The starting design was a 114-residue nanobody set against a bacterial archease domain-containing protein.

Target: MPTLPHWQHFPHQADMGVRGHGETQAQAFEQAALAMTAVVTDPAGIEPREVIEIHCEAPETEILLYDFLNALVYEMAVGKRLFSRFEVRIEGEKLSATAWGEPVDVARHQPAVEVKGATFTQLQVARQPDGQWMAQCVLDI

Starting nanobody: QVQLVETGGGLVQPGGSLRLSCTASGFTLSNYATTWYRQAPGKQRELVAVIERIKDRTNYTDSVRGRFTISRDNTKNMVYLQMNSLKPEDTAVYYCNVLSKNSWGQGTQVTVSS

Folding the sequences together gives this model.
Amino acid sequence: MPTLPHWQHFPHQADMGVRGHGETQAQAFEQAALAMTAVVTDPAGIEPREVIEIHCEAPETEILLYDFLNALVYEMAVGKRLFSRFEVRIEGEKLSATAWGEPVDVARHQPAVEVKGATFTQLQVARQPDGQWMAQCVLDI
Amino acid sequence: QVQLVETGGGLVQPGGSLRLSCTASGFTLSNYATTWYRQAPGKQRELVAVIERIKDRTNYTDSVRGRFTISRDNTKNMVYLQMNSLKPEDTAVYYCNVLSKNSWGQGTQVTVSS
Repeated sequence: MPTLPHWQHFPHQADMGVRGHGETQAQAFEQAALAMTAVVTDPAGIEPREVIEIHCEAPETEILLYDFLNALVYEMAVGKRLFSRFEVRIEGEKLSATAWGEPVDVARHQPAVEVKGATFTQLQVARQPDGQWMAQCVLDI
Repeated sequence: QVQLVETGGGLVQPGGSLRLSCTASGFTLSNYATTWYRQAPGKQRELVAVIERIKDRTNYTDSVRGRFTISRDNTKNMVYLQMNSLKPEDTAVYYCNVLSKNSWGQGTQVTVSS
């Protein structure tokens, strides 16, 4: 039975690891971004009514993930927004992404933490034995 | 306008040292992760080193670990790459890059040759 795209958290000392899975690298990236949102608040409580575009370029796929997640951290911090839906496109050394979300509403979202950044700790993008892609790293919180 | 300028490249003998500098104008480097990449003729660019925004955490590609050191001087808004024990295979154009800005400099040539 094919496994649908999904995400999970994994513990790492006082911080949290995020891991995404999908049939493509892009889907794994989307799930890693959802995992990051889930550290802050339940993604289901975030209305996908505003959109941003993210563009990254790097020679290595792991660096594309690192840069993509940190671009989201920047947008959350500066724009005071949360995102719950992602579409990622990866072509060669370029990543483009669309993220949907809304301004933070403290009473409704009740953010648990502020993500300070994605890190190089446990940073990995790899194809698993079952043929699915996995994308992960540890976040600073 | 955002600009990155690399300096410090040159010709050096095997076993020698160089210090590369990356200077930014139009923004503060300490607010971003900064990377060094290199590209040898006919090869793809490869990651050399990174210094993260948070805790100034560093990481290196295996071929330079223990020989190269990335660092940041916030008072000068500069990032450095100290390269020791240089080998002919380190010959390349070295670029600094600020990931969140997707900004690249022109590069600085390092040539390691006897």

Numbering runs sequentially along each chain and follows no antibody scheme. The nanobody's Ala33, Leu99 and Ser100 lay along a target helix bearing Ile63, Tyr66 and Asp67. Its CDR2 covered the target's Phe120 and reached Lys116 and Asp140, while framework residues Tyr37 and Leu47 met the target around Pro59 and Glu60. All structures and outcomes here were computed, and none was measured in an experiment. Each mutant was compared with the parent, meaning the best design up to that point.

## Position 100

Changing serine 100 to proline in CDR3 made predicted affinity fall sharply. The serine had hydrogen-bonded through its backbone to the target's Asp67, and the mutant could not be placed reliably on the target. Proline has no amide hydrogen and restricts the backbone, so it probably could not preserve that arrangement.

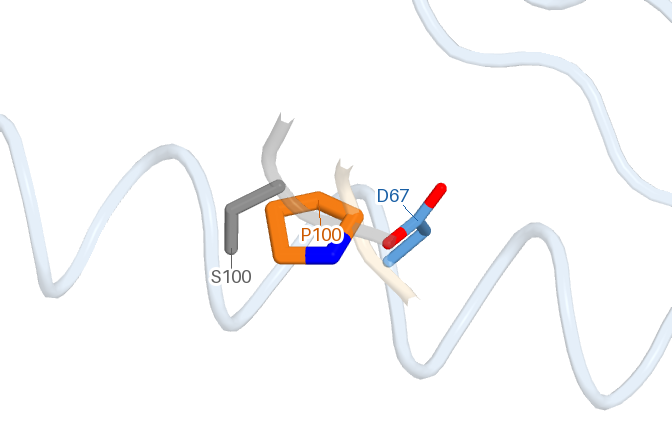
Serine 100 to proline near Asp67, with the old side chain in gray, the new one in orange and the target in blue. Only one of the repeated predictions is pictured each time, with dashes for its possible hydrogen bonds; the description keeps to bonds found in a majority of the models.

## Positions 100 and 102

With serine 100 to aspartate and asparagine 102 to aspartate, the design came out far behind in the prediction. These CDR3 positions had bonded to the target's Asp67 and grazed its Glu57, respectively. No dependable pose emerged. Adding negative charge beside acidic residues plausibly caused repulsion, though neither replacement was tested alone.

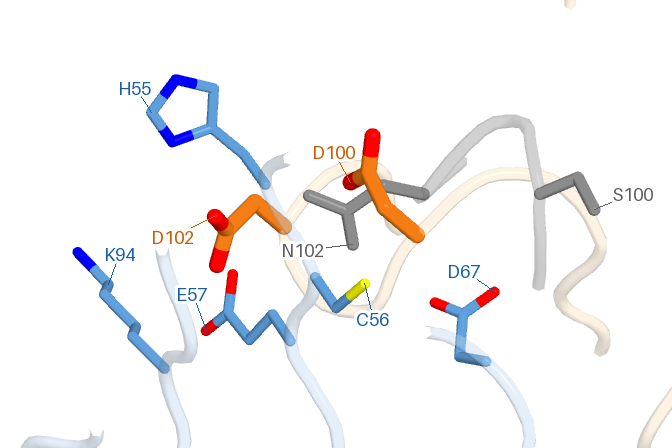
Aspartates 100 and 102, overlaid on the parent's pose near the target's Glu57 and Asp67.

## Positions 29 and 33

Two CDR1 replacements, leucine 29 to phenylalanine and alanine 33 to aspartate, were together predicted to be very harmful. Leu29 had made no lasting contact, whereas Ala33 rested against the target's Tyr66. The mutant's placement was uncertain. A charge pressed against that ring may have been costly, or the phenylalanine may have disturbed the loop.

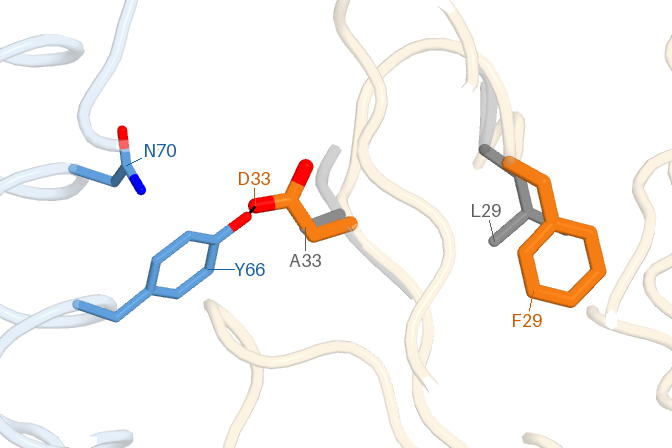
Leucine 29 to phenylalanine and alanine 33 to aspartate, with the target's Tyr66 and Asn70.

## Positions 50 and 57

The modelled interface deteriorated badly with valine 50 to isoleucine and arginine 57 to methionine, both in CDR2. Val50 had touched the target's Phe120, and Arg57 had formed a salt bridge with its Asp140. Methionine cannot pair charges, and isoleucine may have crowded the ring, but without a trustworthy pose the cause stayed open.

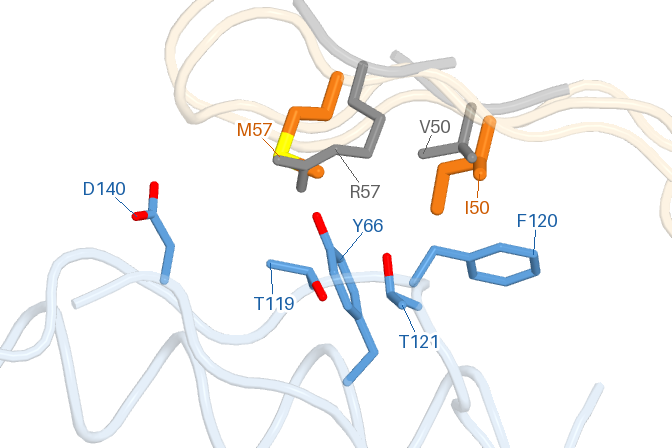
Valine 50 to isoleucine and arginine 57 to methionine, near the target's Phe120 and Asp140.

## Positions 59 and 100

Predicted affinity rose with asparagine 59 to isoleucine and serine 100 to glutamine. Ile59, in CDR2, kept the contact with the target's Phe120 while offering it a more hydrophobic surface. Gln100 retained the backbone bond to Asp67 and reached farther along the target helix, bonding to the backbone of Asn70 and lying against Asn70 and Ala71. Either replacement could explain the gain, which came despite the loss of the nanobody's Arg57 salt bridge. This mutant became the parent.

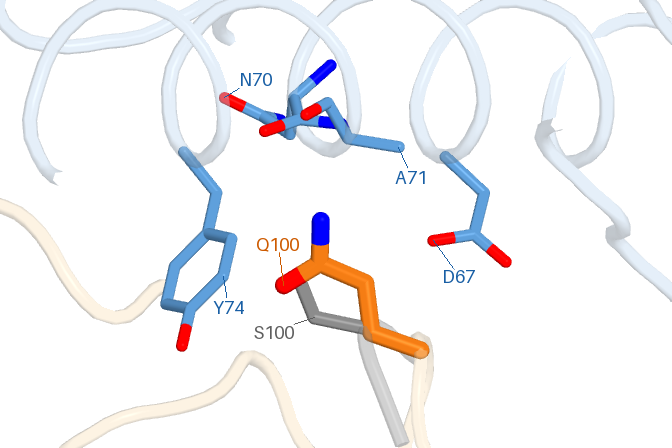
Serine 100 to glutamine beside the target's Asp67, Asn70 and Ala71.

## Position 99

Replacing leucine 99 with glutamine gave what was expected to be a much weaker binder. The CDR3 leucine had lain across the target's Ile63, Tyr66 and Asp67, of which glutamine kept only Asp67. The nanobody's Leu47 picked up Ile63, but hydrogen bonds from its Tyr37 to Glu60 and its Gln100 to Asp67 disappeared. In this pose, glutamine apparently filled the leucine's space poorly.

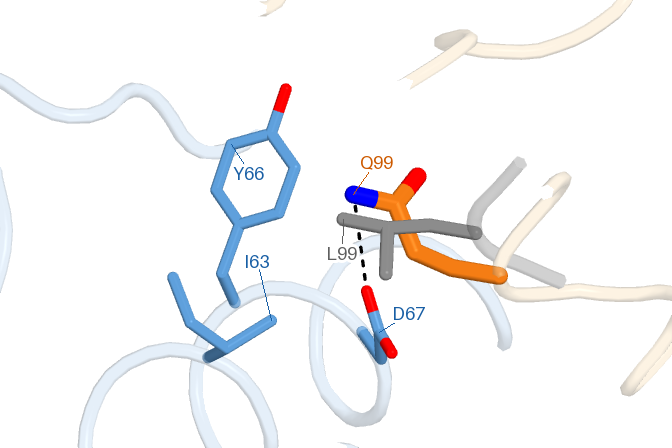
Leucine 99 to glutamine, with the target's Ile63, Tyr66 and Asp67.

## Position 53

Arginine 53 to threonine, in CDR2, sent predicted affinity steeply down. The arginine had hydrogen-bonded to the backbone of the target's Lys116, and without it no convincing pose was found. Threonine can also form hydrogen bonds, but was probably too short to reach.

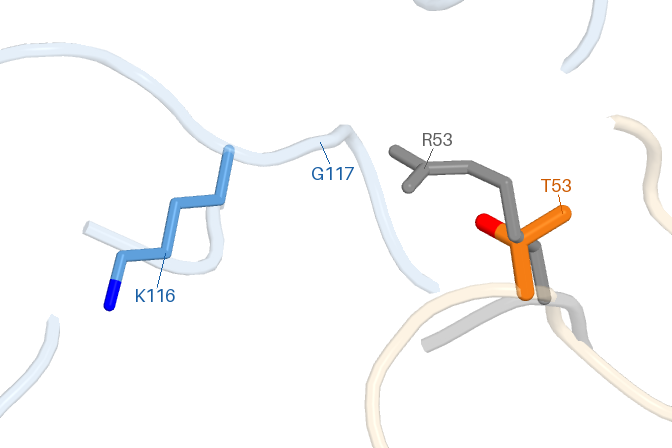
Arginine 53 to threonine next to the target's Lys116 and Gly117.

## Position 33

The mutant carrying alanine 33 to leucine finished well behind the parent in the prediction. Alanine's methyl group had sat against the target's Tyr66, and the leucine version found no settled position. Since leucine is also hydrophobic, the likely trouble was size, which would fit the earlier result with aspartate too.

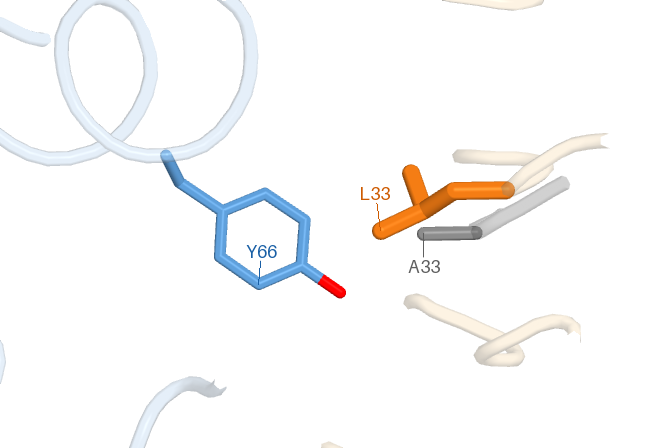
Alanine 33 to leucine facing the target's Tyr66.

## Position 52

Exchanging glutamate 52 for leucine in CDR2 was predicted to do severe harm. In the parent, the glutamate touched the target's Tyr66, Thr119 and Phe120, and hydrogen-bonded to Tyr66 and the Phe120 backbone. The mutant lacked a reliable pose. Leucine's side chain cannot accept hydrogen bonds, so it may have left those polar groups without a partner.

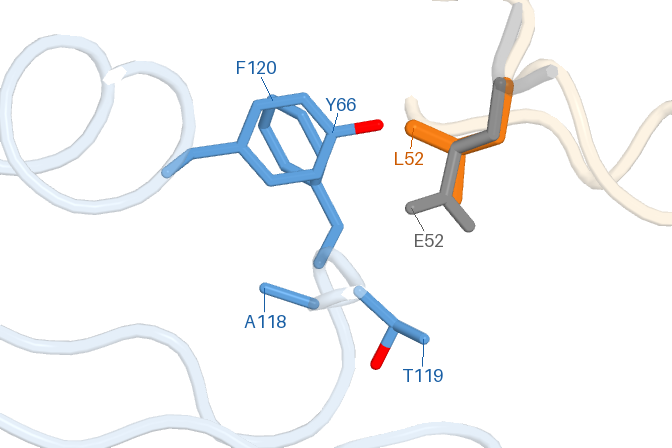
Glutamate 52 to leucine, overlaid on the parent's pose by the target's Tyr66, Thr119 and Phe120.

## Position 50

With valine 50 to threonine, the modelled interface worsened greatly. The contact at stake was with the target's Phe120, and the mutant's position was again unresolved. Threonine has nearly valine's shape but trades a methyl for a hydroxyl, which suggests that this spot beside the ring preferred a nonpolar surface.

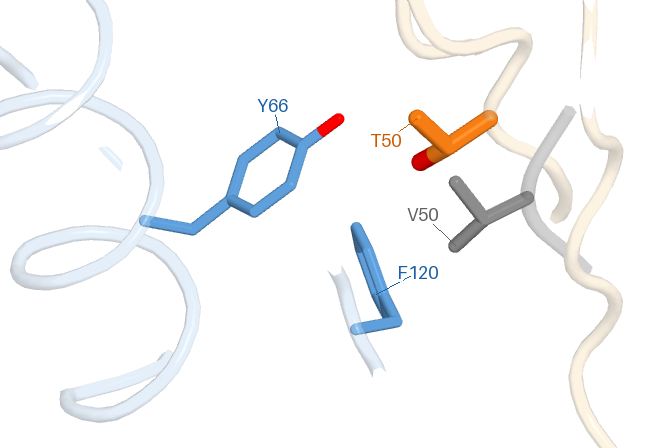
Valine 50 to threonine near the target's Tyr66 and Phe120.

## Positions 33 and 53

Combining alanine 33 to leucine with arginine 53 to tryptophan produced a large drop in predicted affinity. The original residues had met the target's Tyr66 and Lys116 backbone, and no credible pose survived their replacement. Leu33 had already been very damaging alone, so little could be learned about the tryptophan.

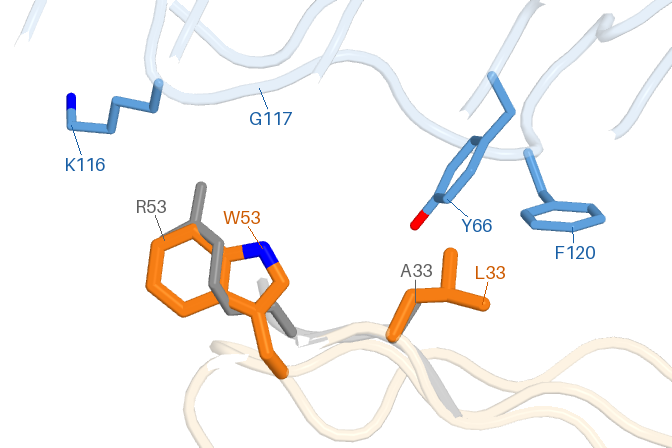
Alanine 33 to leucine and arginine 53 to tryptophan, overlaid on the parent's pose near the target's Tyr66 and Lys116.

## Positions 55 and 100

Lysine 55 to glycine, together with glutamine 100 to serine, was expected to weaken binding considerably. In the parent, Lys55 of CDR2 formed a salt bridge with the target's Asp140, while Gln100 engaged Asp67, Asn70 and Ala71. The mutant could not be positioned with confidence. Serine had been compatible with the starting pose, so suspicion fell on the lost charge or glycine's flexibility, though the effects were not separated.

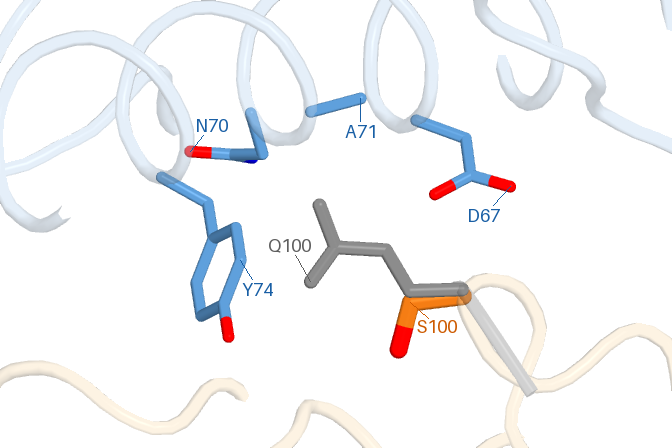
Glutamine 100 to serine, overlaid on the parent's pose beside the target's Asp67, Asn70 and Ala71.

## Positions 32 and 54

The pairing of tyrosine 32 to valine and isoleucine 54 to histidine came out ahead in the prediction. Tyr32 of CDR1 had made no persistent contact, but Val32 lay against the target's Tyr74, as did the neighbouring Asn31. In CDR2, His54 kept isoleucine's contacts with the target's Lys116 and Asp140 while letting go of Gly117.

The whole pose shifted. The nanobody's Leu47 gained the target's Ile63 and Phe120, Leu99 left Ile63, Glu52 stopped packing against Phe120, and Tyr37 lost its bond to Glu60. The new hold on Tyr74 may have outweighed these losses, but neither replacement could be credited alone. Both were carried forward.

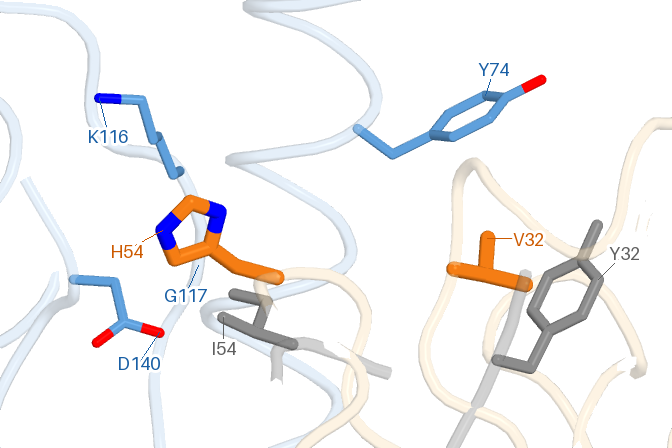
Tyrosine 32 to valine and isoleucine 54 to histidine, with the target's Tyr74, Lys116 and Asp140.

## Position 99 again

When leucine 99 was changed to asparagine, the modelled interface improved. After the shift, leucine had been resting on the target's Asn70 and Ala71. Asparagine instead touched Cys56 and Asp67, hydrogen-bonding to Asp67 and the backbone of Glu57. The nanobody's Gln100 gained contact with Asn70 and its Lys101 with Tyr74, although Trp104 lost a hydrogen bond to Glu57.

The contrast with glutamine may reflect asparagine's shorter reach, the altered pose, or both. This mutant took over as the parent.

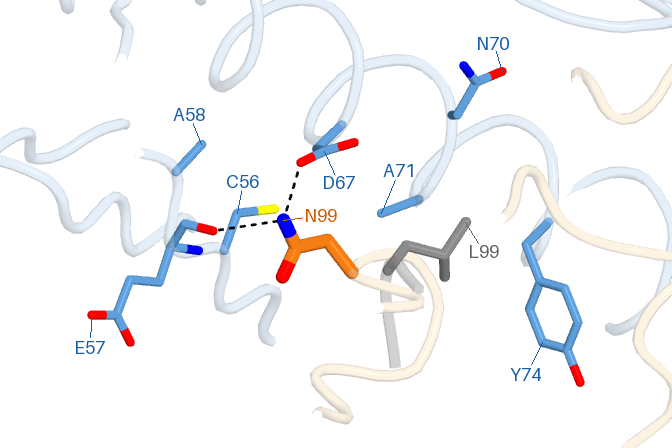
Leucine 99 to asparagine among the target's Cys56, Glu57, Asp67, Asn70 and Ala71.

## Positions 32 and 52

Valine 32 to leucine with glutamate 52 to asparagine lowered predicted affinity drastically, and no firm pose remained. Val32 had touched the target's Tyr74, and Glu52 had bonded to Tyr66 and the Phe120 backbone. Glu52 also sat near the like-charged Asp140, yet removing its charge brought no net benefit in this pair. Asparagine may have been too short to keep the bonds, or leucine too bulky beside Tyr74.

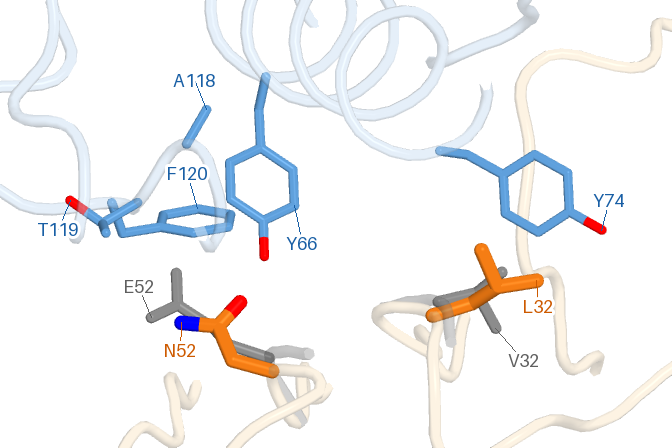
Valine 32 to leucine and glutamate 52 to asparagine, overlaid on the parent's pose near the target's Tyr66, Tyr74 and Phe120.

## What the target wants

The best design carried Val32, His54, Ile59, Asn99 and Gln100. Its interface was modelled with confidence, and it was predicted to be a much stronger binder than the start.

Final nanobody: QVQLVETGGGLVQPGGSLRLSCTASGFTLSNVATTWYRQAPGKQRELVAVIERHKDRTIYTDSVRGRFTISRDNTKNMVYLQMNSLKPEDTAVYYCNVNQKNSWGQGTQVTVSS

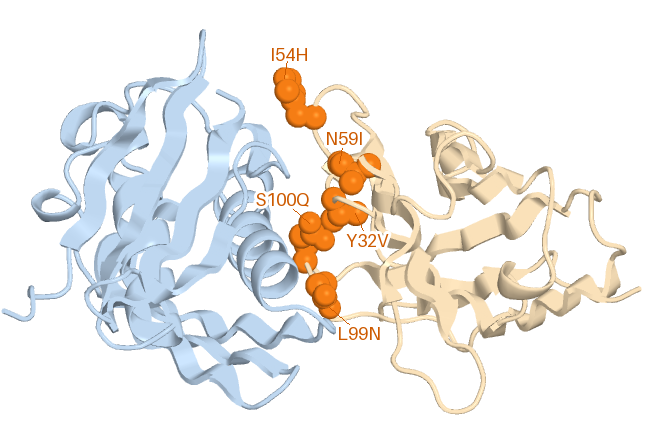
The final complex, with the target in pale blue, the nanobody in pale orange and the changed side chains as orange spheres.

The predictions favored compact, nonpolar side chains against the target's aromatic rings: Ala33 on Tyr66, Val50 on Tyr66 and Phe120, Leu47 and Ile59 on Phe120, and Val32 on Tyr74. The evidence was clearest at positions 33 and 50, which were varied singly.

They also favored polar side chains of the right reach. Glu52 bonded to the target's Tyr66 and Phe120 backbone, and Arg53 to its Lys116 backbone. Positive charge in CDR2 complemented the target's Asp140, with the Arg57 salt bridge present again in the final model. In CDR3, the shifted pose suited a short amide at 99 between the target's Glu57 and Asp67, with Gln100 along Asn70 and Ala71.

The predictions argued against enlarging position 33, putting a hydroxyl at 50, giving up the hydrogen bonds at 52 and 53, or placing proline at 100. On evidence from paired replacements only, they also disfavored adding acidic residues to CDR3 or stripping positive charge from CDR2.